# Interface edits in a minibinder against isochorismatase

Target isochorismatase sequence: MLLQAEQCSLLIIDMQERLMPVIDQGEAVLAANCKLAQAARLLEVPVLATEHHVRALGTTLAPLRDSIDATFQKMAFGAMREPGFEAWLPASRRTLVVTGCEAHVCVLQTVLGLREHGWQVALVADAAGSRKPADHHAALRRMRAAGAQIVTSEMVMFEWMQTCEHPRFREVLRLVK

Starting minibinder sequence, 63 residues: VDWRAMTPEERFKAVFRMSRAIRAEVPDGEKKAHAERLLEEIRRQLGAGSEPYFTARAFLADI

Predicted structure:
Amino acid sequence: MLLQAEQCSLLIIDMQERLMPVIDQGEAVLAANCKLAQAARLLEVPVLATEHHVRALGTTLAPLRDSIDATFQKMAFGAMREPGFEAWLPASRRTLVVTGCEAHVCVLQTVLGLREHGWQVALVADAAGSRKPADHHAALRRMRAAGAQIVTSEMVMFEWMQTCEHPRFREVLRLVK
Amino acid sequence: VDWRAMTPEERFKAVFRMSRAIRAEVPDGEKKAHAERLLEEIRRQLGAGSEPYFTARAFLADI
């Protein structure tokens, strides 16, 4: 199904100071997240973040911080296993556009948990990462098998706009290019 | 603002837009007071157990 901005929230998982340095293609993953988060703000899509074990991993990376509307801190790998996480999500936005790290740990376990509880999920492949490319690849396959849509950041931004006549089209297009 | 007259989708959009406006437009020293007034208005009209109240608390938690 095509993504509709009014049905979506952007969920950025664990893009934290002491995790990102070890992520394969981490700069490209961060750039995709920054573009998505800025597009989400322009298109009135909520920008949500999780932070795992903040004392060990630090907080969300500075380039993302100003784009985030709400942060949920957790100790469980799968956020759906952390008390209060599901209730924290905007209940009227039933599609989660998911990004972040690591694709095969917190992202995977969160996506599988969301799918199990009836949430629609689009996993943004170029905005998710792992230390090892093989783990990223295997994680995408498992999330797809669980019913998540595998998308790219550009797919998301264009589907949210629906038409090149969108009032914010030029602003969002600047982010894509 | 008449929260009770809104649909669930209208309530979400209102909370979302008001929360962002507080962050973007209200001076730093006044943000907490504005956030508390919004939360109290929602609590008074819809109750502390309402979805809009939880949403507002989530969006304004770090103010």

The site consists mostly of target loops and their flanking residues: Arg41, Glu44 to Val47, Ile68 to Thr71, and Pro90 to Arg93. It mixes charged side chains, backbone groups and nonpolar proline rings, and the binder meets it with helices 1 and 3.

All structures and binding outcomes described here come from computation, not from experiment. Each round edits the working design, the best variant up to that point, and is judged against it.

## Round 1: arginine 17 to methionine

Binder Arg17, in helix 1, forms a salt bridge with target Glu44. Methionine is predicted to be tolerated but brings no advantage, so it is not kept. Met17 rests against Glu44 while binder Lys13 takes up a salt bridge to that glutamate, which may compensate for the lost charge.

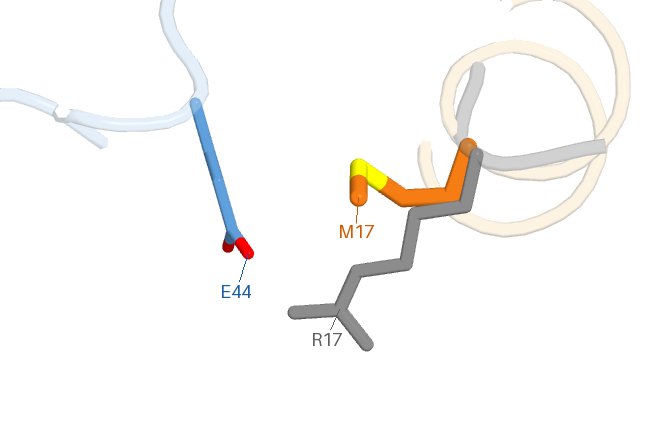
Arginine 17 to methionine beside target Glu44, with the old side chain gray, the new one orange and the target blue. These views use one predicted model apiece and draw its polar contacts as dashes; the description keeps to bonds found in a majority of the models.

## Round 2: phenylalanine 16 to tryptophan, lysine 31 to leucine

Binder Phe16, in helix 1, lies against target Glu44 and Pro46, while binder Lys31, in helix 2, has no lasting target contact. Predicted affinity decreases sharply, and the pair is dropped. The variant cannot be placed reliably on the target. Tryptophan's bulk is a plausible cause, though this round does not separate the edits.

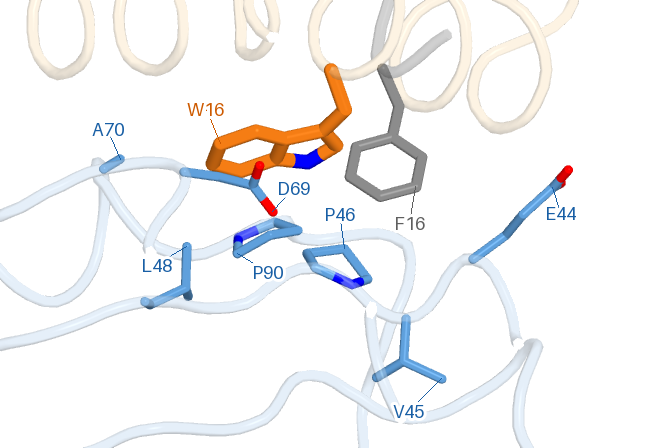
Phenylalanine 16 to tryptophan among target residues including Glu44, Pro46 and Asp69.

## Round 3: phenylalanine 54 to arginine

Binder Phe54, in helix 3, makes no consistent contact with the target. With arginine, the modelled interaction gets stronger, and the edit enters the working design. Arg54 only grazes target Ala87, so the contacts do not explain the gain.

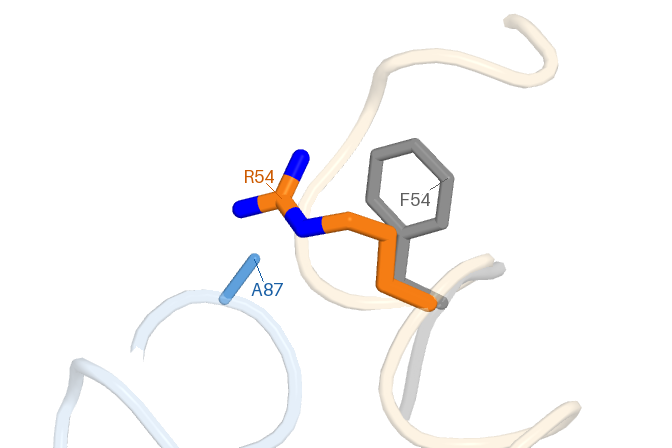
Phenylalanine 54 to arginine near target Ala87.

## Round 4: arginine 20 to glutamate

Binder Arg20, in helix 1, forms a salt bridge with target Asp69 and hydrogen bonds to the backbone of target Arg41 and Val45. It also lies against Arg41 despite their like charges. Glutamate is predicted to be severely damaging and is rejected. No dependable binding arrangement emerges, probably because a carboxylate cannot donate those hydrogen bonds and would repel Asp69.

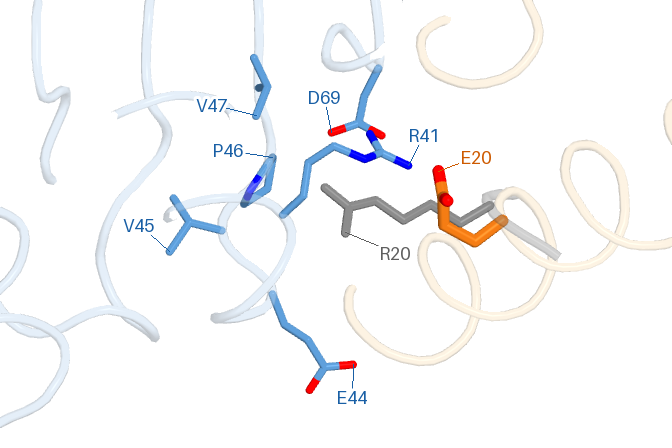
Arginine 20 to glutamate, overlaid on the earlier pose with target Arg41, Val45 and Asp69.

## Round 5: phenylalanine 16 to tryptophan

This time binder Phe16, which covers target Glu44 and Pro46, changes alone. The variant is expected to be a much weaker binder, so phenylalanine stays. Placement is again uncertain, showing that tryptophan does not need the edit at position 31 to disrupt the model. Its larger ring probably fits poorly against this loop.

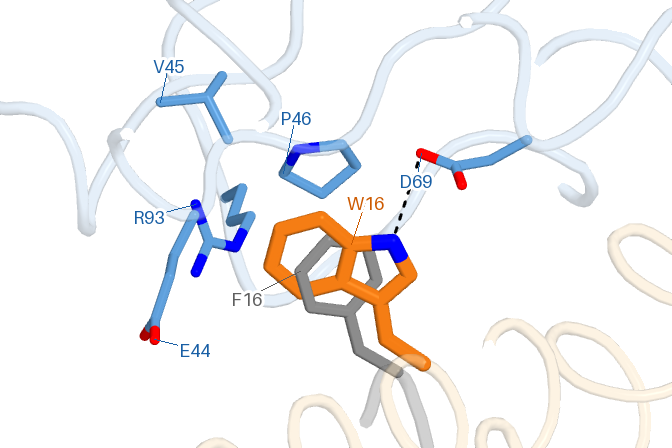
Phenylalanine 16 to tryptophan with target Glu44, Val45, Pro46, Asp69 and Arg93.

## Round 6: arginine 20 to histidine

Histidine replaces the binder arginine that links target Asp69 to the backbone of Arg41 and Val45. The modelled interaction gets far weaker, and the edit is discarded. His20 touches and hydrogen bonds to Asp69, but the salt bridge and backbone bonds are gone. The short, mostly neutral ring seems unable to span both parts of the site.

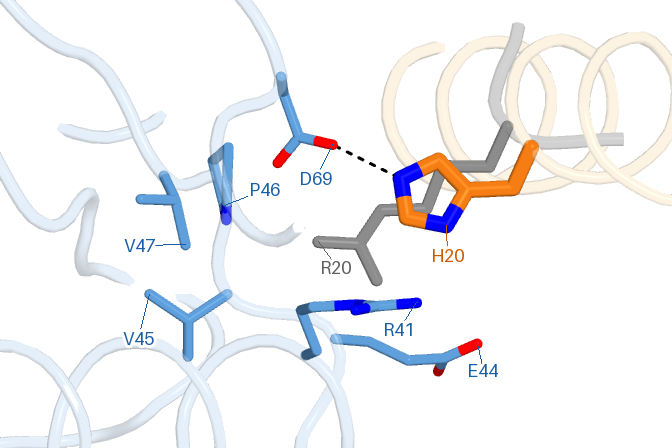
Arginine 20 to histidine facing target Arg41, Val45 and Asp69.

## Round 7: arginine 17 to asparagine, phenylalanine 59 to aspartate

Binder Arg17 pairs with target Glu44, and binder Phe59, in helix 3, rests on target Asp69 and Ala70. Together the edits cause a large decrease in predicted affinity, and neither is kept. The complex is too uncertain to assign contacts. Repulsion between the new aspartate and target Asp69 may contribute, as may losing the salt bridge.

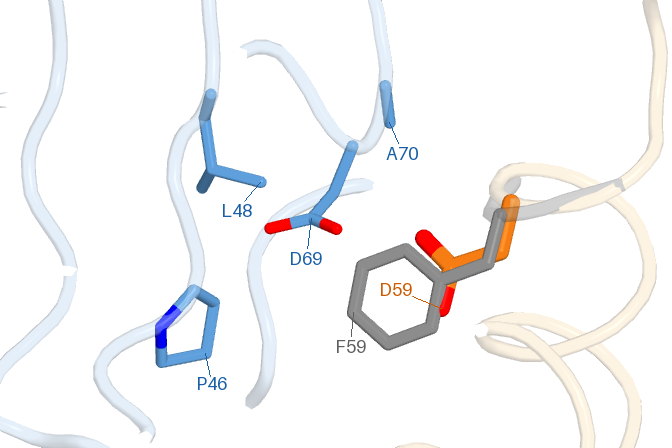
Phenylalanine 59 to aspartate, overlaid on the earlier pose with target Pro46, Leu48, Asp69 and Ala70.

## Round 8: glutamate 9 to tyrosine

In the working design, Glu9 of helix 1 forms a salt bridge with target Arg93. Tyrosine is predicted to be highly damaging, so glutamate remains. The binder has no well-defined position afterward, suggesting that the charge pair helps anchor this end of the helix.

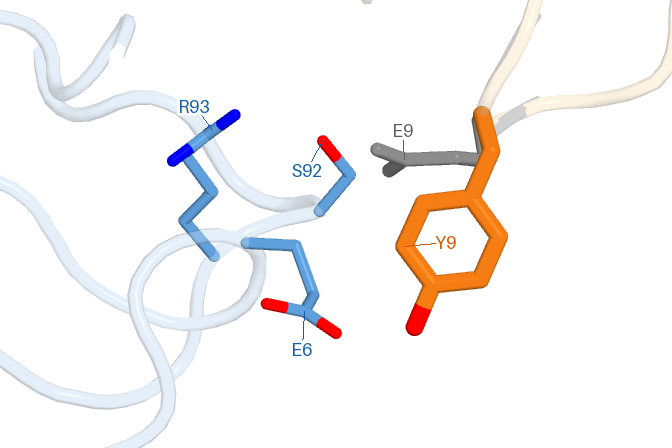
Glutamate 9 to tyrosine near target Glu6, Ser92 and Arg93.

## Round 9: arginine 20 to lysine

This edit preserves the positive charge of binder Arg20, which engages target Asp69, Arg41 and Val45. Predicted affinity decreases steeply, and lysine is not adopted. No reliable complex results. Charge alone appears insufficient: lysine's amine lacks the broad, flat array of hydrogen bond donors that arginine offers.

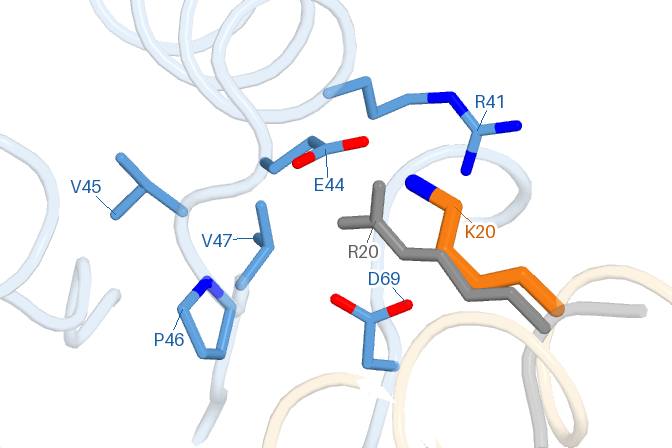
Arginine 20 to lysine alongside target Arg41, Val45 and Asp69.

## Round 10: arginine 23 to lysine, threonine 55 to asparagine

Binder Arg23, in helix 1, only brushes target Asp69, and binder Thr55, in helix 3, has no persistent target contact. The pair is predicted to be advantageous, and both edits are carried forward.

Lys23 hydrogen bonds to the Asp69 backbone, and Asn55 lightly touches target Pro90. Binder Phe16 also reaches Asp69, and binder Glu51 gains packing and a hydrogen bond with target Ser92. Meanwhile, binder Arg20 loses its bond to target Val45, and binder Phe59 leaves target Ala70. The new polar contacts may explain the gain, but neither edit can be credited alone.

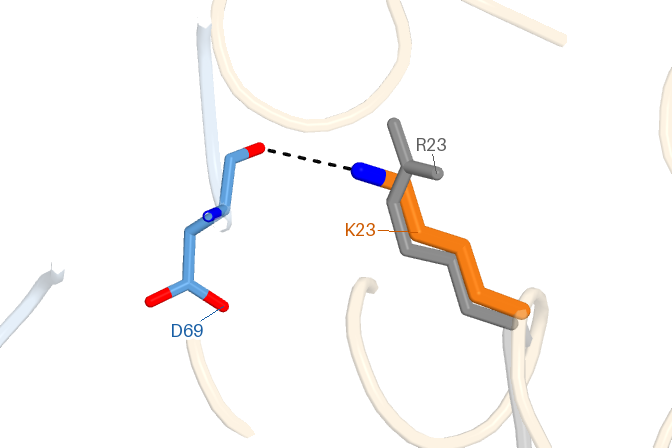
Arginine 23 to lysine next to target Asp69.

## Round 11: arginine 17 to lysine, arginine 20 to glutamine

Binder Arg17 pairs with target Glu44, while binder Arg20 holds target Asp69 and the Arg41 backbone. A far weaker binder is expected from these edits, so both arginines stay. The model settles on no trustworthy arrangement. Earlier rounds point toward position 20, where neutral glutamine cannot form a salt bridge, although the effects are not isolated.

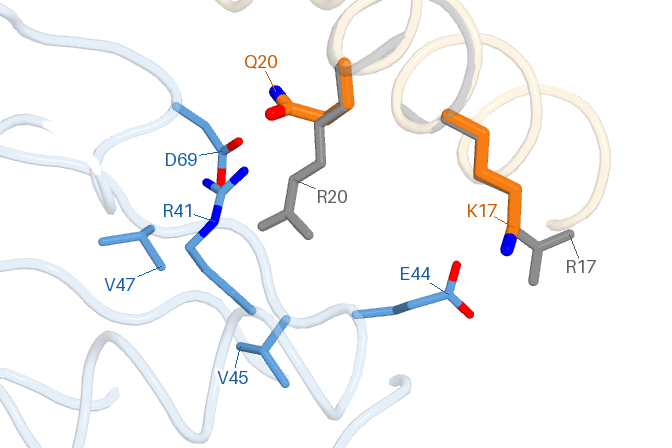
Arginine 20 to glutamine and arginine 17 to lysine, overlaid on the earlier pose with target Arg41, Glu44 and Asp69.

## Round 12: phenylalanine 59 to alanine

Binder Phe59 now lies against target Pro46 and Asp69. Predicted affinity increases when the ring is removed, and alanine joins the working design.

Ala59 makes only glancing contact with target Asp69 and Ala70. Binder Arg20 regains its bond to the target Val45 backbone, and binder Lys13 takes over from Phe16 in packing against target Glu44. The smaller side chain may let helix 1 settle more favorably, without the charge that aspartate places near Asp69.

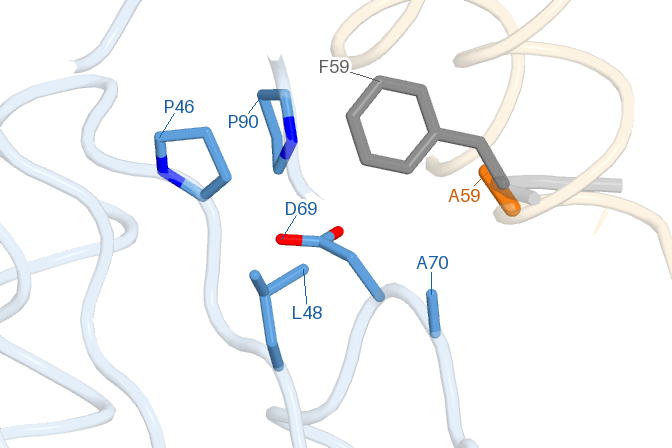
Phenylalanine 59 to alanine with target Pro46, Asp69 and Ala70.

## Round 13: lysine 23 to asparagine

Binder Lys23 donates a hydrogen bond to the backbone of target Asp69. With asparagine, the modelled interaction gets much weaker, and lysine is retained. The variant's position on the target is unresolved. Asparagine is probably too short to make that bond, and it removes a positive charge near an acidic residue.

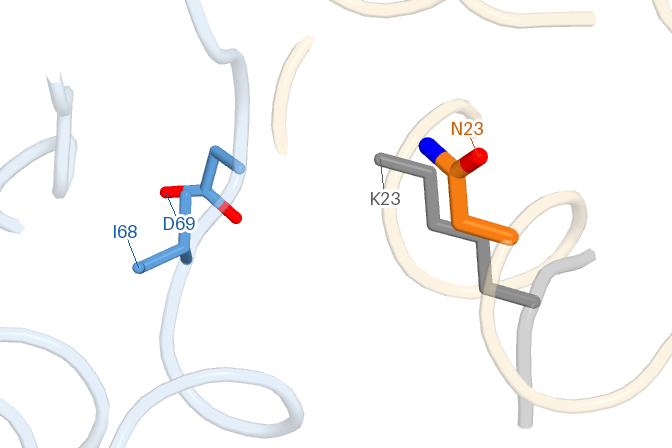
Lysine 23 to asparagine beside target Ile68 and Asp69.

## Round 14: arginine 20 to lysine

Lysine is now tested in the updated working design, where Arg20 binds target Asp69 and the backbone of Arg41 and Val45. The edit is again predicted to be very damaging and is dropped. As in round 9, no clear binding mode appears, so the intervening edits do not seem to relax the need for arginine.

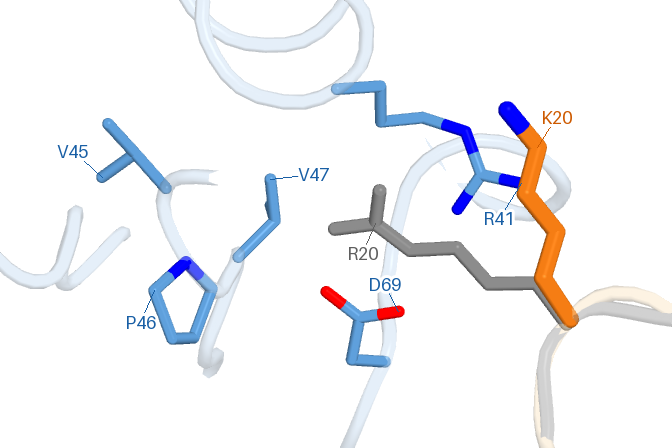
Arginine 20 to lysine, superimposed on the earlier pose with target Arg41, Val45 and Asp69.

## Round 15: glutamate 9 to tyrosine, arginine 20 to glutamate

Binder Glu9 and Arg20 form salt bridges with target Arg93 and Asp69, respectively. Predicted affinity decreases greatly, leaving the working design unchanged. The complex cannot be modelled with confidence. Each edit is damaging alone in earlier predictions, and neither appears to offset the other.

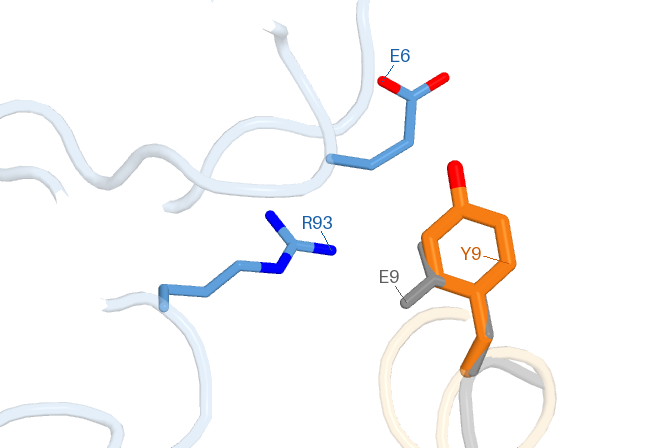
Glutamate 9 to tyrosine, overlaid on the earlier pose with target Glu6 and Arg93.

## Round 16: arginine 20 to isoleucine

A branched, nonpolar side chain replaces binder Arg20 at its contacts with target Arg41, Val45 and Asp69. The result is expected to be a much weaker binder and is set aside. It finds no convincing placement, probably because isoleucine supplies neither charge nor side-chain hydrogen bonds.

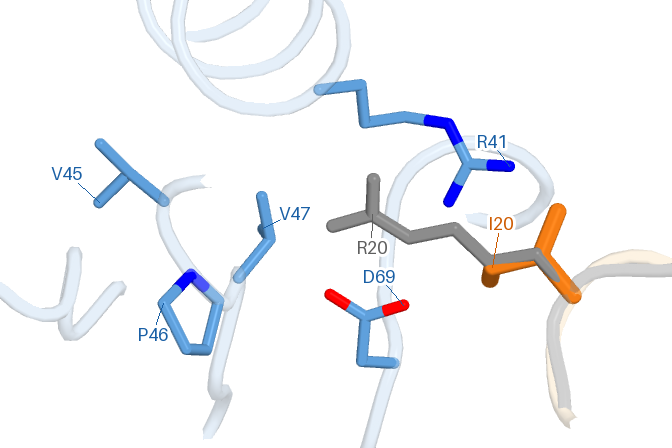
Arginine 20 to isoleucine, superimposed on the earlier pose with target Arg41, Val45 and Asp69.

## Round 17: phenylalanine 16 to leucine, arginine 37 to alanine

Binder Phe16 sits against target Pro46 and Asp69, while binder Arg37, in helix 2, has no stable target contact. Predicted affinity is essentially unchanged, and the edits are not carried forward. Leu16 contacts target Glu44 and Pro46, and Ala37 stays out of the interface. Position 16 may therefore need moderate nonpolar bulk more than an aromatic ring, though leucine is not tested alone.

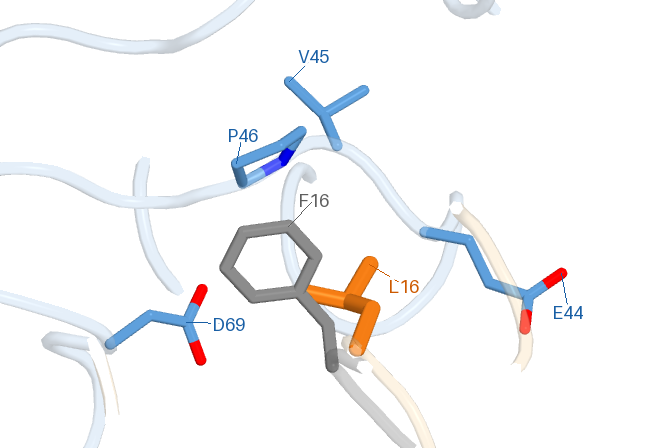
Phenylalanine 16 to leucine with target Glu44, Val45, Pro46 and Asp69.

## The final design

The best variant overall comes from round 12: VDWRAMTPEERFKAVFRMSRAIKAEVPDGEKKAHAERLLEEIRRQLGAGSEPYRNARAALADI

It combines phenylalanine 54 to arginine, arginine 23 to lysine, threonine 55 to asparagine and phenylalanine 59 to alanine. Its interface is modelled with confidence, and it is expected to be a far stronger binder than the starting design.

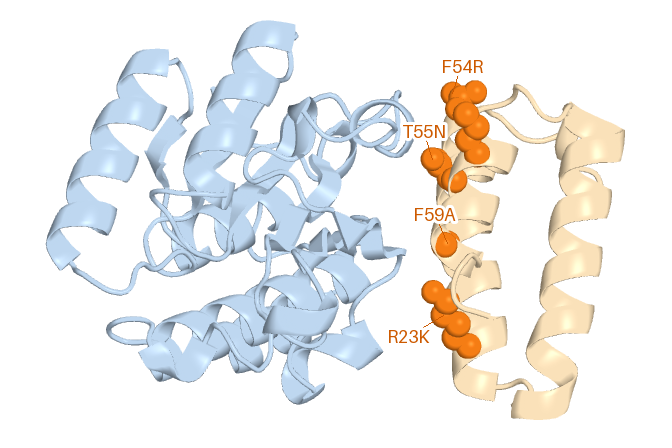
The final complex, with the target pale blue, the binder pale orange and side chains that differ from the start as orange spheres.

## What the predictions favor

The predictions favor a binder whose helix 1 matches the target's charges and reaches its backbone. The clearest preference is for arginine at position 20, joining target Asp69 to the backbone of Arg41 and Val45. Glutamate is favored at position 9, opposite target Arg93, and lysine at position 23, within reach of the Asp69 backbone. Binder Lys13 and Arg17 share target Glu44, and position 17 also accepts methionine.

Nonpolar packing centers on the target's prolines. Binder Phe12, which is never varied, covers Pro46 and Pro90, and position 16 suits phenylalanine or probably leucine against Pro46. On helix 3, the unedited Glu51 hydrogen bonds to target Ala91 and Ser92, and binder Asn55 rests on Pro90 in the final model. Alanine is preferred to phenylalanine at position 59, as is arginine at position 54, the latter without a clear structural reason.

The predictions argue against every tested replacement of binder Arg20, even lysine, and against tryptophan at position 16, tyrosine at 9 and asparagine at 23. Less certainly, they also disfavor an acidic side chain at position 59, beside target Asp69.